# Side-chain requirements of a minibinder against a Desulfovibrionales methylesterase

A binder that covers greasy side chains must also accommodate the polar groups beside them, which lose access to water as the interface closes. The protein-glutamate methylesterase/protein-glutamine glutaminase from Desulfovibrionales posed this problem at a largely helical site where aromatic, aliphatic and charged residues lay close together.

Target sequence: MIKVLVVDDSAFMRKAISTMLENDSGIRVVGMARDGEEGLELTRKLNPDVITMDIEMPRMDGLTALRHVMMEMPRPVLMVSSLTTEGAQDTLRAMELGAVDYIPKQLSRVSLDIIKIEDDLIAKVKSVARRKVFRPSARPRPVTAKTEVTKPAPSVSRLAVRRDVIAVGVSTGGPPAVQSILSALPKNFPAGIVIAQHMPMAFTGPFAQRLDGVCNIRVKEAEHGETFMPGTAYIAPGGRHTTLKQRVSHIELQVGDQPSDALYKPSANVLLESVAEAVGRRGLGVILTGMGNDGCEGIARLRERGGRALTQSDETCVVYGMPKAVVEAGLSDQVVDLDDMPRVLLETIYQ

Starting 92-residue minibinder: SEAERRREMGIFLQALARHVAEGLIKQLRRAVGDEAEREKVKSLMEDFIDILKEEHRKHPDLMSLQVVEDIERELRRARAEVEGLAKERAAQ

A model of the two together, with the target as the first chain:
Amino acid sequence: MIKVLVVDDSAFMRKAISTMLENDSGIRVVGMARDGEEGLELTRKLNPDVITMDIEMPRMDGLTALRHVMMEMPRPVLMVSSLTTEGAQDTLRAMELGAVDYIPKQLSRVSLDIIKIEDDLIAKVKSVARRKVFRPSARPRPVTAKTEVTKPAPSVSRLAVRRDVIAVGVSTGGPPAVQSILSALPKNFPAGIVIAQHMPMAFTGPFAQRLDGVCNIRVKEAEHGETFMPGTAYIAPGGRHTTLKQRVSHIELQVGDQPSDALYKPSANVLLESVAEAVGRRGLGVILTGMGNDGCEGIARLRERGGRALTQSDETCVVYGMPKAVVEAGLSDQVVDLDDMPRVLLETIYQ
Amino acid sequence: SEAERRREMGIFLQALARHVAEGLIKQLRRAVGDEAEREKVKSLMEDFIDILKEEHRKHPDLMSLQVVEDIERELRRARAEVEGLAKERAAQ
Repeated sequence: MIKVLVVDDSAFMRKAISTMLENDSGIRVVGMARDGEEGLELTRKLNPDVITMDIEMPRMDGLTALRHVMMEMPRPVLMVSSLTTEGAQDTLRAMELGAVDYIPKQLSRVSLDIIKIEDDLIAKVKSVARRKVFRPSARPRPVTAKTEVTKPAPSVSRLAVRRDVIAVGVSTGGPPAVQSILSALPKNFPAGIVIAQHMPMAFTGPFAQRLDGVCNIRVKEAEHGETFMPGTAYIAPGGRHTTLKQRVSHIELQVGDQPSDALYKPSANVLLESVAEAVGRRGLGVILTGMGNDGCEGIARLRERGGRALTQSDETCVVYGMPKAVVEAGLSDQVVDLDDMPRVLLETIYQ
Repeated sequence: SEAERRREMGIFLQALARHVAEGLIKQLRRAVGDEAEREKVKSLMEDFIDILKEEHRKHPDLMSLQVVEDIERELRRARAEVEGLAKERAAQ
């Protein structure tokens, strides 16, 4: 029985979220709070396993309440977010402050699919409730700033880089994990990175912008037709697929809608399969925290072509699903704690 | 536009309200043999009706009176149906 506290300033939304959650017999809403301050009081009193928290509230907003929860009484917090640009920015800031994921307030375009919202809410609450450890990590220091992380390729200096195309698949808990890795990479990192984070269209541009502000490498949202460059990380746009194509003199990023029937857009499988085809043994696949198994087939394809695969460790994942699938299939070349991933990447690109 | 966003919001909120009502009715039907649970769900239904009426008062363009009244009738009809079934079961 998972105990949930619902925090939202709308009585209607508190009731709607509570009713949807309690349609699952494994979940109980133990309290409802109308603002961040009441949310903190009920968290202390009721000791919930999970909190759902709206951002925009009177008196004490959701980001302020989240900060207090994570400092005093750390536990899984799911943000309730609009899909506007403003909502995306606030939600990404919440992830930086320790929120584990978000729930969209609506998915409607022309028609409403309330059942999908309910199913997503229930699934995320169950998924994050199993994580018993939150550790707001100190900001990682750039690898080259203070560390002698020079792993020279044997005797070959300028031609030592063997794997210069890195593709990352990631989902639930992804934004903090991606930031942790990218912010620790040195300027002039000699590989390019493409990231398929399961994330809506409204979020991926702001995500890239925020990462660019805290990283030594360049971070941008991928654009169709641009040249894939070392020292740059490309965030695949939400709602579409990003792939790599080998051209005569460069690797080209492609952004498109096919396959239209993929479960995820962007899909880690679609990205990784394109890396396998485009560059083979130059490719390095990385599968981080997330629900499901997207990326596993793509990793298999990459390894068939001589590429390598790294997976995030269970201990450091918010959700050990996507990396677990790869490990259980025997397809991971190395299981890596999140804090070690920048160092391991820097070593592996020379191998 | 802002007017289009409010219209879409109203459509969404009214659909969500109907979905919540359907969920409460399902919970009530599952409680035919459990009087304590039935009373709990009936209380939740009354609270929900009150919330919908307040939403209509504050934002009649987002939560129409017709939707509130339709939901109230559906909930009261479901309560009468389930109470009838519970009485038949207890009489056996």

All structures and effects on binding were computed rather than measured. Each mutant of the binder was compared with the parent, meaning the best design up to that point.

## 1. Val20→Ile + Phe48→Gly + Ile51→Val

Val20, in the binder's first helix, rested on target Ala16 and Thr19. In its second helix, Phe48 and Ile51 both lay against target Phe12 and Lys15, with Ile51 also reaching target Ala11. Put simply, the mutant was predicted to stick far less tightly. It could not be placed reliably on the target. Glycine removes the ring and favors helices poorly, making it a plausible cause, although no mutation was isolated.

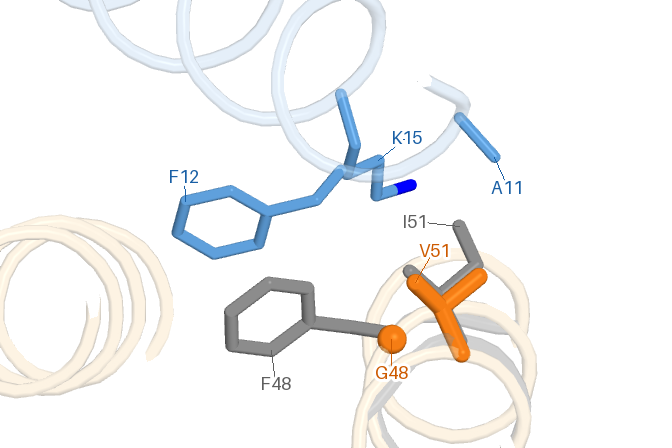
Ile51→Val and Phe48→Gly overlaid on the parent's pose near target Ala11, Phe12 and Lys15, with old side chains gray, new ones orange and target residues blue. In every panel, a dashed line is a polar contact in that particular model; the text follows the consensus of the predictions, so the two can differ.

## 2. Phe12→Asn + Leu16→Arg + Phe48→Val

The binder's own Phe12 sat among target Lys105, Gln106, Leu112, Ile114 and Ile117. Binder Leu16 touched target Phe12, Ala16, Met20 and Ile114, while binder Phe48 met target Phe12 and Lys15. This combination greatly worsened modelled binding, leaving no dependable pose. Introducing charge into a greasy patch while removing two rings may have cost too much hydrophobic packing.

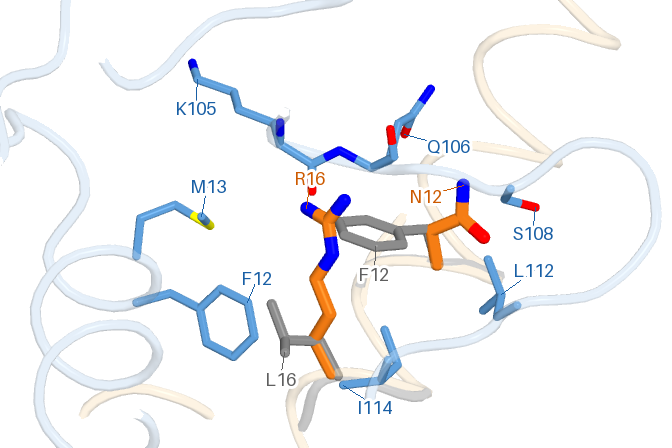
Leu16→Arg and Phe12→Asn overlaid on the parent's pose near target Phe12, Lys105, Gln106 and Ile114.

## 3. Phe12→Leu + Asp47→Gln + Phe48→Gln

Binder Phe12 occupied the patch around target Ile114, Asp47 grazed target Lys15, and Phe48 covered target Phe12 and Lys15. The short version: likely far worse binding. The bound arrangement was uncertain. A polar glutamine probably made a poor neighbor for the target's ring, though the other mutations may have contributed.

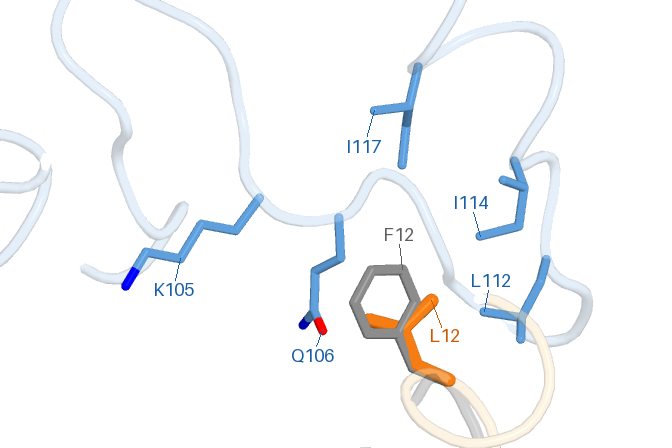
Phe12→Leu overlaid on the parent's pose near target Lys105, Gln106, Leu112, Ile114 and Ile117.

## 4. Ile51→Lys

Binder Ile51 nestled against target Ala11, Phe12 and Lys15. In simple terms, lysine here was expected to loosen the binder's hold greatly. No credible complex emerged, but the loss belonged to this mutation alone. It presumably exchanged branched hydrocarbon packing for a positive charge unfavorably close to target Lys15.

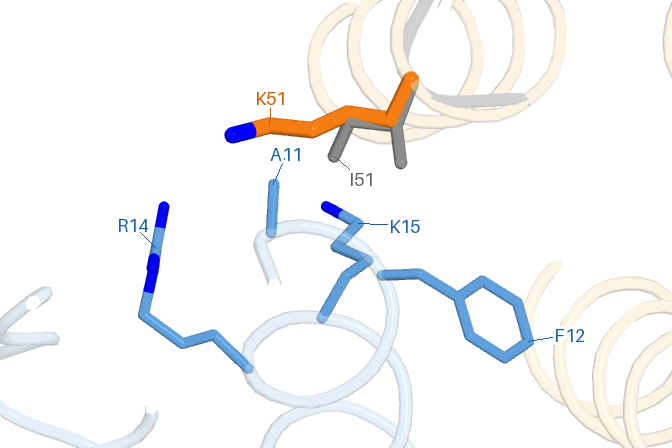
Ile51→Lys overlaid on the parent's pose near target Ala11, Phe12, Arg14 and Lys15.

## 5. Phe12→Leu + Met63→Arg

Binder Phe12 leaned on target Ile114 and its neighbors, while Met63, in a binder loop, only brushed target Phe12. Considered together, the mutations sharply worsened computed binding, and the new contacts could not be established. Either leucine fitted poorly or arginine was unwelcome beside the target's ring, and the pair did not separate these possibilities.

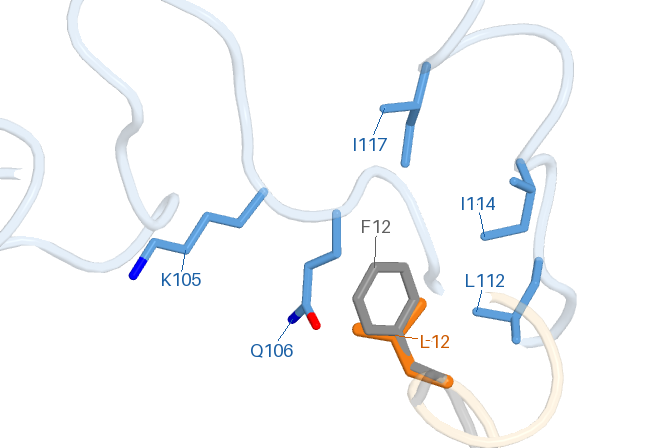
Phe12→Leu superimposed on the parent's pose beside target Lys105, Gln106, Leu112, Ile114 and Ile117.

## 6. Val20→Thr

Binder Val20 contacted target Ala16 and Thr19. In short, the prediction was far better binding, and this mutant became the parent. Threonine kept the same partners, so the contacts alone did not explain the gain. It resembles valine in shape but replaces a methyl with a hydroxyl, which may have better suited the partly polar surface at target Thr19.

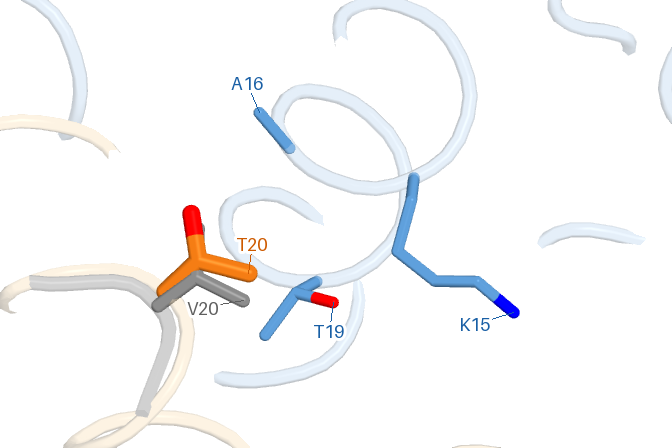
Val20→Thr beside target Lys15, Ala16 and Thr19.

## 7. Leu52→Ala + Glu55→Tyr

Leu52 and Glu55, in the binder's second helix, both bordered target Phe12. Put simply, the mutant was modelled as sticking far less tightly. Binder Tyr55 still touched that ring, whereas Ala52 had no persistent contact. Shortening the leucine probably opened a gap, although the bulk of tyrosine could also have interfered.

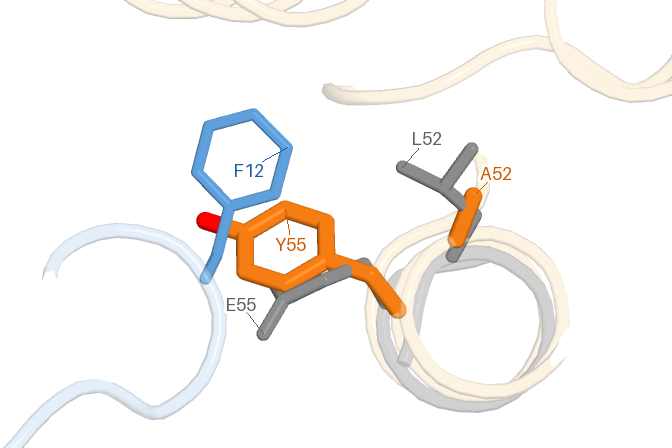
Glu55→Tyr and Leu52→Ala beside target Phe12.

## 8. Phe12→Glu + Leu13→Lys

In this parent, binder Phe12 met target Lys105, Gln106, Ile114 and Ile117, and the adjacent Leu13 touched target Phe12. The pair improved predicted binding and was carried forward.

Binder Glu12 only skimmed target Gln106 and Ser108, Lys13 still lay against target Phe12, and Leu16 lost contact with target Ile114. The reduced packing did not account for the improvement. Possibly glutamate suited a position beside the polar loop, while lysine's hydrocarbon stem stood in for leucine.

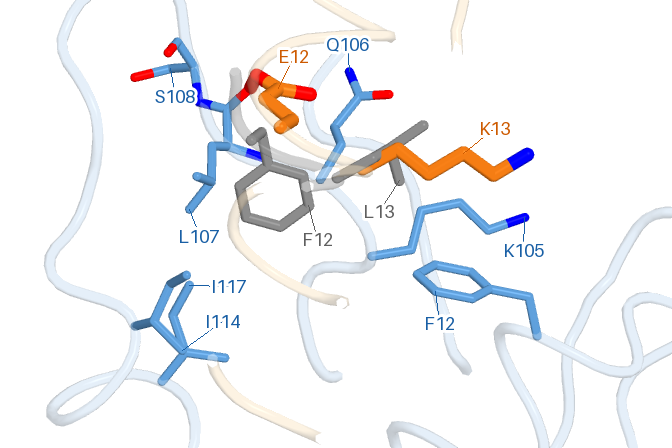
Phe12→Glu and Leu13→Lys near target Phe12, Gln106, Ser108 and Ile114.

## 9. Leu16→Val + Lys40→Arg + His59→Ala

Binder Leu16 rested on target Phe12 and Ala16. Lys40, in the binder's second helix, scarcely reached target Glu22, and its loop residue His59 had no lasting partner. The short version: likely better binding, so all three mutations entered the parent.

Binder Val16 contacted target Phe12, Leu107 and Ser108. Binder Arg40 formed a salt bridge with target Glu22 and lay against target Arg28 despite their like charges. A backbone hydrogen bond also appeared between binder Leu44 and target Lys15. Both the salt bridge and the new loop packing may have helped.

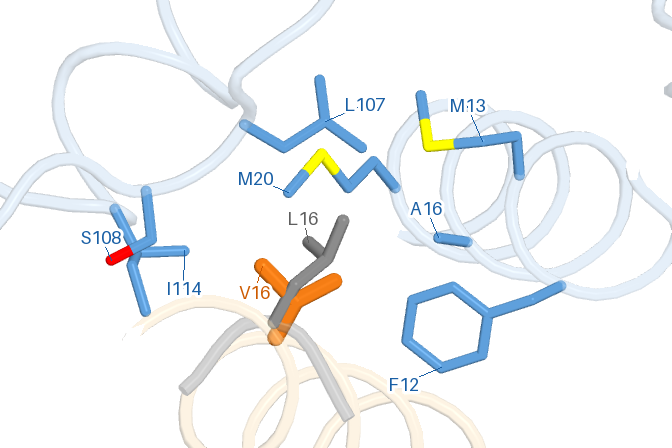
Leu16→Val near target Phe12, Ala16, Leu107 and Ser108.

## 10. Ala17→Ile + Leu24→Asn

On the binder's first helix, Ala17 touched target Phe12 and Leu24 touched target Thr19. Plainly put, the mutant was predicted to stick about as before, and the parent was retained.

Binder Ile17 stayed on the ring, and Asn24 hydrogen-bonded to target Lys15 and Thr19. Binder Val16 and His19 gained packing against target Ile114 and Glu118, respectively, but binder Phe48, Leu52 and Met63 lost theirs against target Phe12. The gains and losses apparently cancelled.

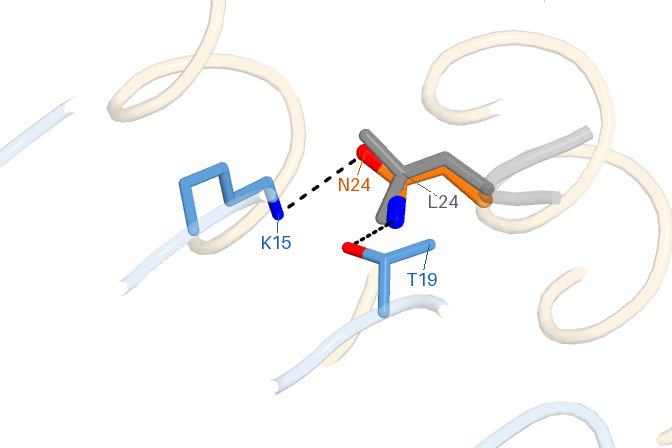
Leu24→Asn beside target Lys15 and Thr19.

## 11. Gln27→Leu + Phe48→Met + Glu55→Phe

Binder Gln27, in the first helix, lay against target Glu22 and hydrogen-bonded to target Asn23 and the backbone of target Thr19. Binder Phe48 and Glu55 flanked target Phe12, the former also touching target Lys15. Taken together, the mutations worsened computed binding.

Binder Leu27 kept only target Glu22, Met48 kept only target Lys15, and Phe55 remained on the ring. The contacts of binder Glu12 with target Arg109 and of binder Leu44 with target Lys15 also vanished. Leucine's side chain cannot form hydrogen bonds, which plausibly contributed.

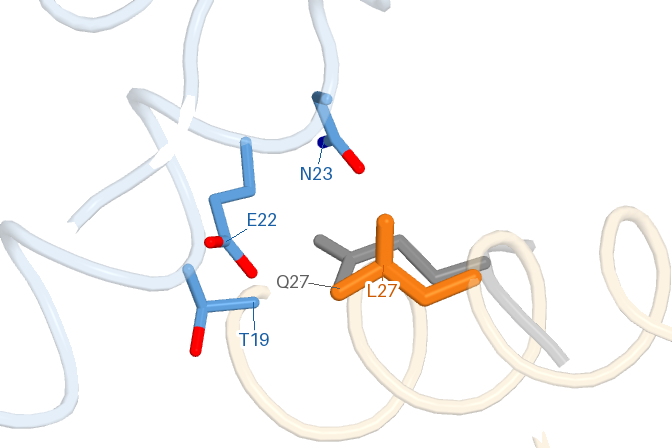
Gln27→Leu beside target Thr19, Glu22 and Asn23.

## 12. Lys13→Leu + Gln27→Arg

Binder Lys13 touched target Phe12, and Gln27 engaged target Thr19, Glu22 and Asn23. In brief, worse binding was expected.

Binder Leu13 retained the ring contact, while Arg27 exchanged glutamine's hydrogen bonds for a salt bridge with target Glu22. Binder Arg30 lost its hydrogen bond to that glutamate's backbone, and binder Glu37 lost its salt bridge with target Arg28, although the like-charge approach of binder Arg40 was relieved. The new ion pair seemingly failed to repay the disrupted network.

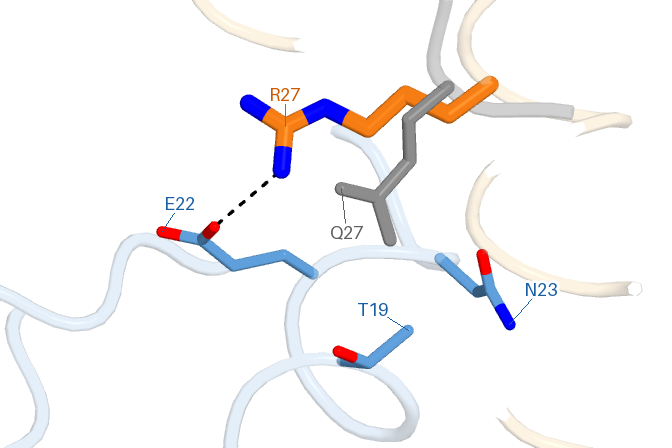
Gln27→Arg beside target Thr19, Glu22 and Asn23.

## 13. Glu8→Arg + Gly23→Asn + Phe48→Leu

In the binder's first helix, Glu8 made no consistent contact and Gly23 lightly touched target Thr19 and Asn23. Binder Phe48 covered target Phe12 and Lys15. Put simply, the modelled hold was about the same, and the parent stood.

Binder Arg8 remained unengaged, while binder Asn23 met target Asn23 and hydrogen-bonded to target Glu118, against which binder His19 now also packed. However, binder Leu48 and Met63 no longer reached target Phe12, and Gln27 lost its bond to target Asn23. These changes probably offset one another.

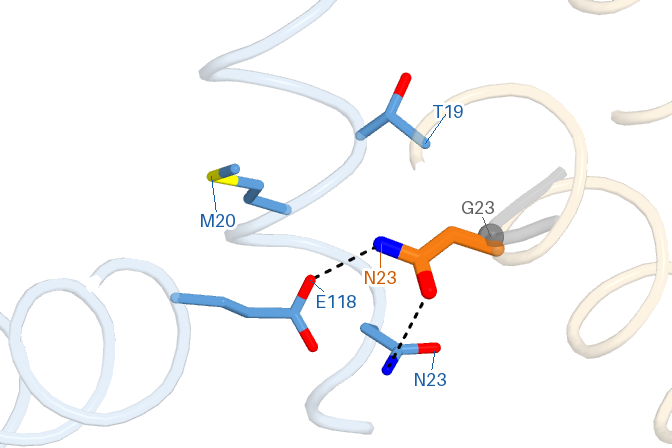
Gly23→Asn near target Thr19, Met20, Asn23 and Glu118.

## 14. Lys13→Gly + Thr20→Glu + Arg40→Pro

Binder Lys13 rested on target Phe12, Thr20 on target Thr19, and Arg40 engaged target Glu22 and Arg28. This set greatly worsened predicted binding.

The binder adopted a different pose, in which Gly13 grazed target Asp9, Glu20 hydrogen-bonded to target Ser10 and touched target Val110, and Pro40 met target Leu112. Glycine and proline may have destabilized the helices, and glutamate may have been too long or too charged for threonine's niche.

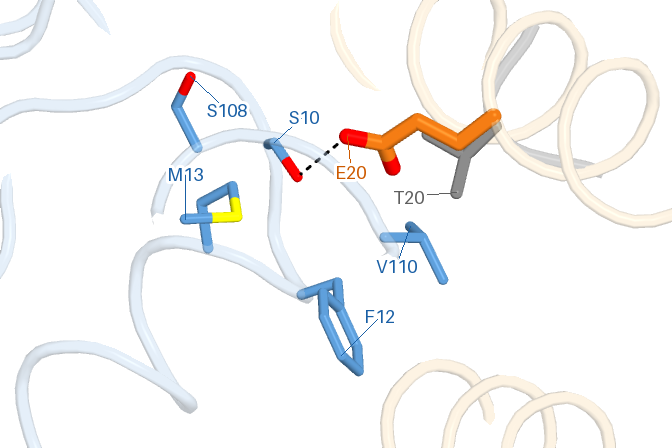
Thr20→Glu, with the parent overlaid on the new pose, near target Ser10, Phe12, Met13, Ser108 and Val110.

## The best design and the preferences of the site

Mutant 9 was the best overall, with far better predicted binding than the starting design. It carried Phe12→Glu + Leu13→Lys + Leu16→Val + Val20→Thr + Lys40→Arg + His59→Ala.

Final sequence: SEAERRREMGIEKQAVARHTAEGLIKQLRRAVGDEAERERVKSLMEDFIDILKEEHRKAPDLMSLQVVEDIERELRRARAEVEGLAKERAAQ

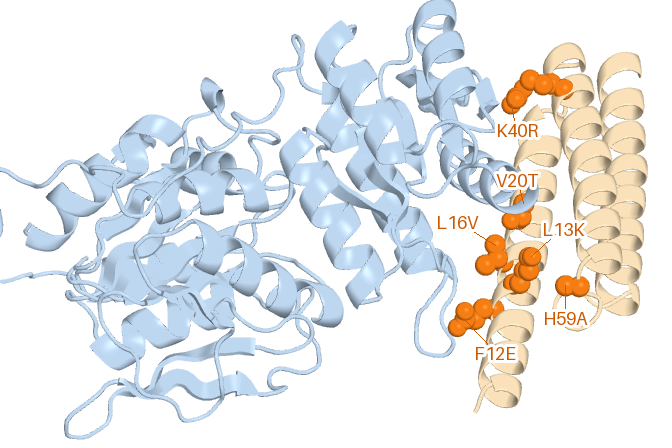
The final complex, with the target pale blue, the binder pale orange and side chains that differ from the start shown as orange spheres.

The predictions favored a largely hydrocarbon enclosure for target Phe12, supplied by binder Val16, Ala17, Phe48, Ile51, Leu52 and Met63 and bordered by Lys13 and Glu55. Leucine at binder position 48 was tolerated in one combination, and position 12 did not require an aromatic ring.

Beyond this enclosure, they favored well-matched polar side chains. Threonine at binder position 20, facing target Thr19, gave the only gain traced to a single mutation. Binder His19 hydrogen-bonded to target Glu118, binder Gln27 and Arg30 to the helix spanning target Thr19 to Asn23, and binder Glu37 and Arg40 paired with target Arg28 and Glu22, respectively.

The predictions argued most directly against lysine at binder position 51. Less certainly, since these mutations came in combinations, they disfavored small or polar residues at 48, alanine at 52, arginine at 16 or 63, leucine or arginine at 27, glutamate at 20, and new glycines or prolines in the contacting helices.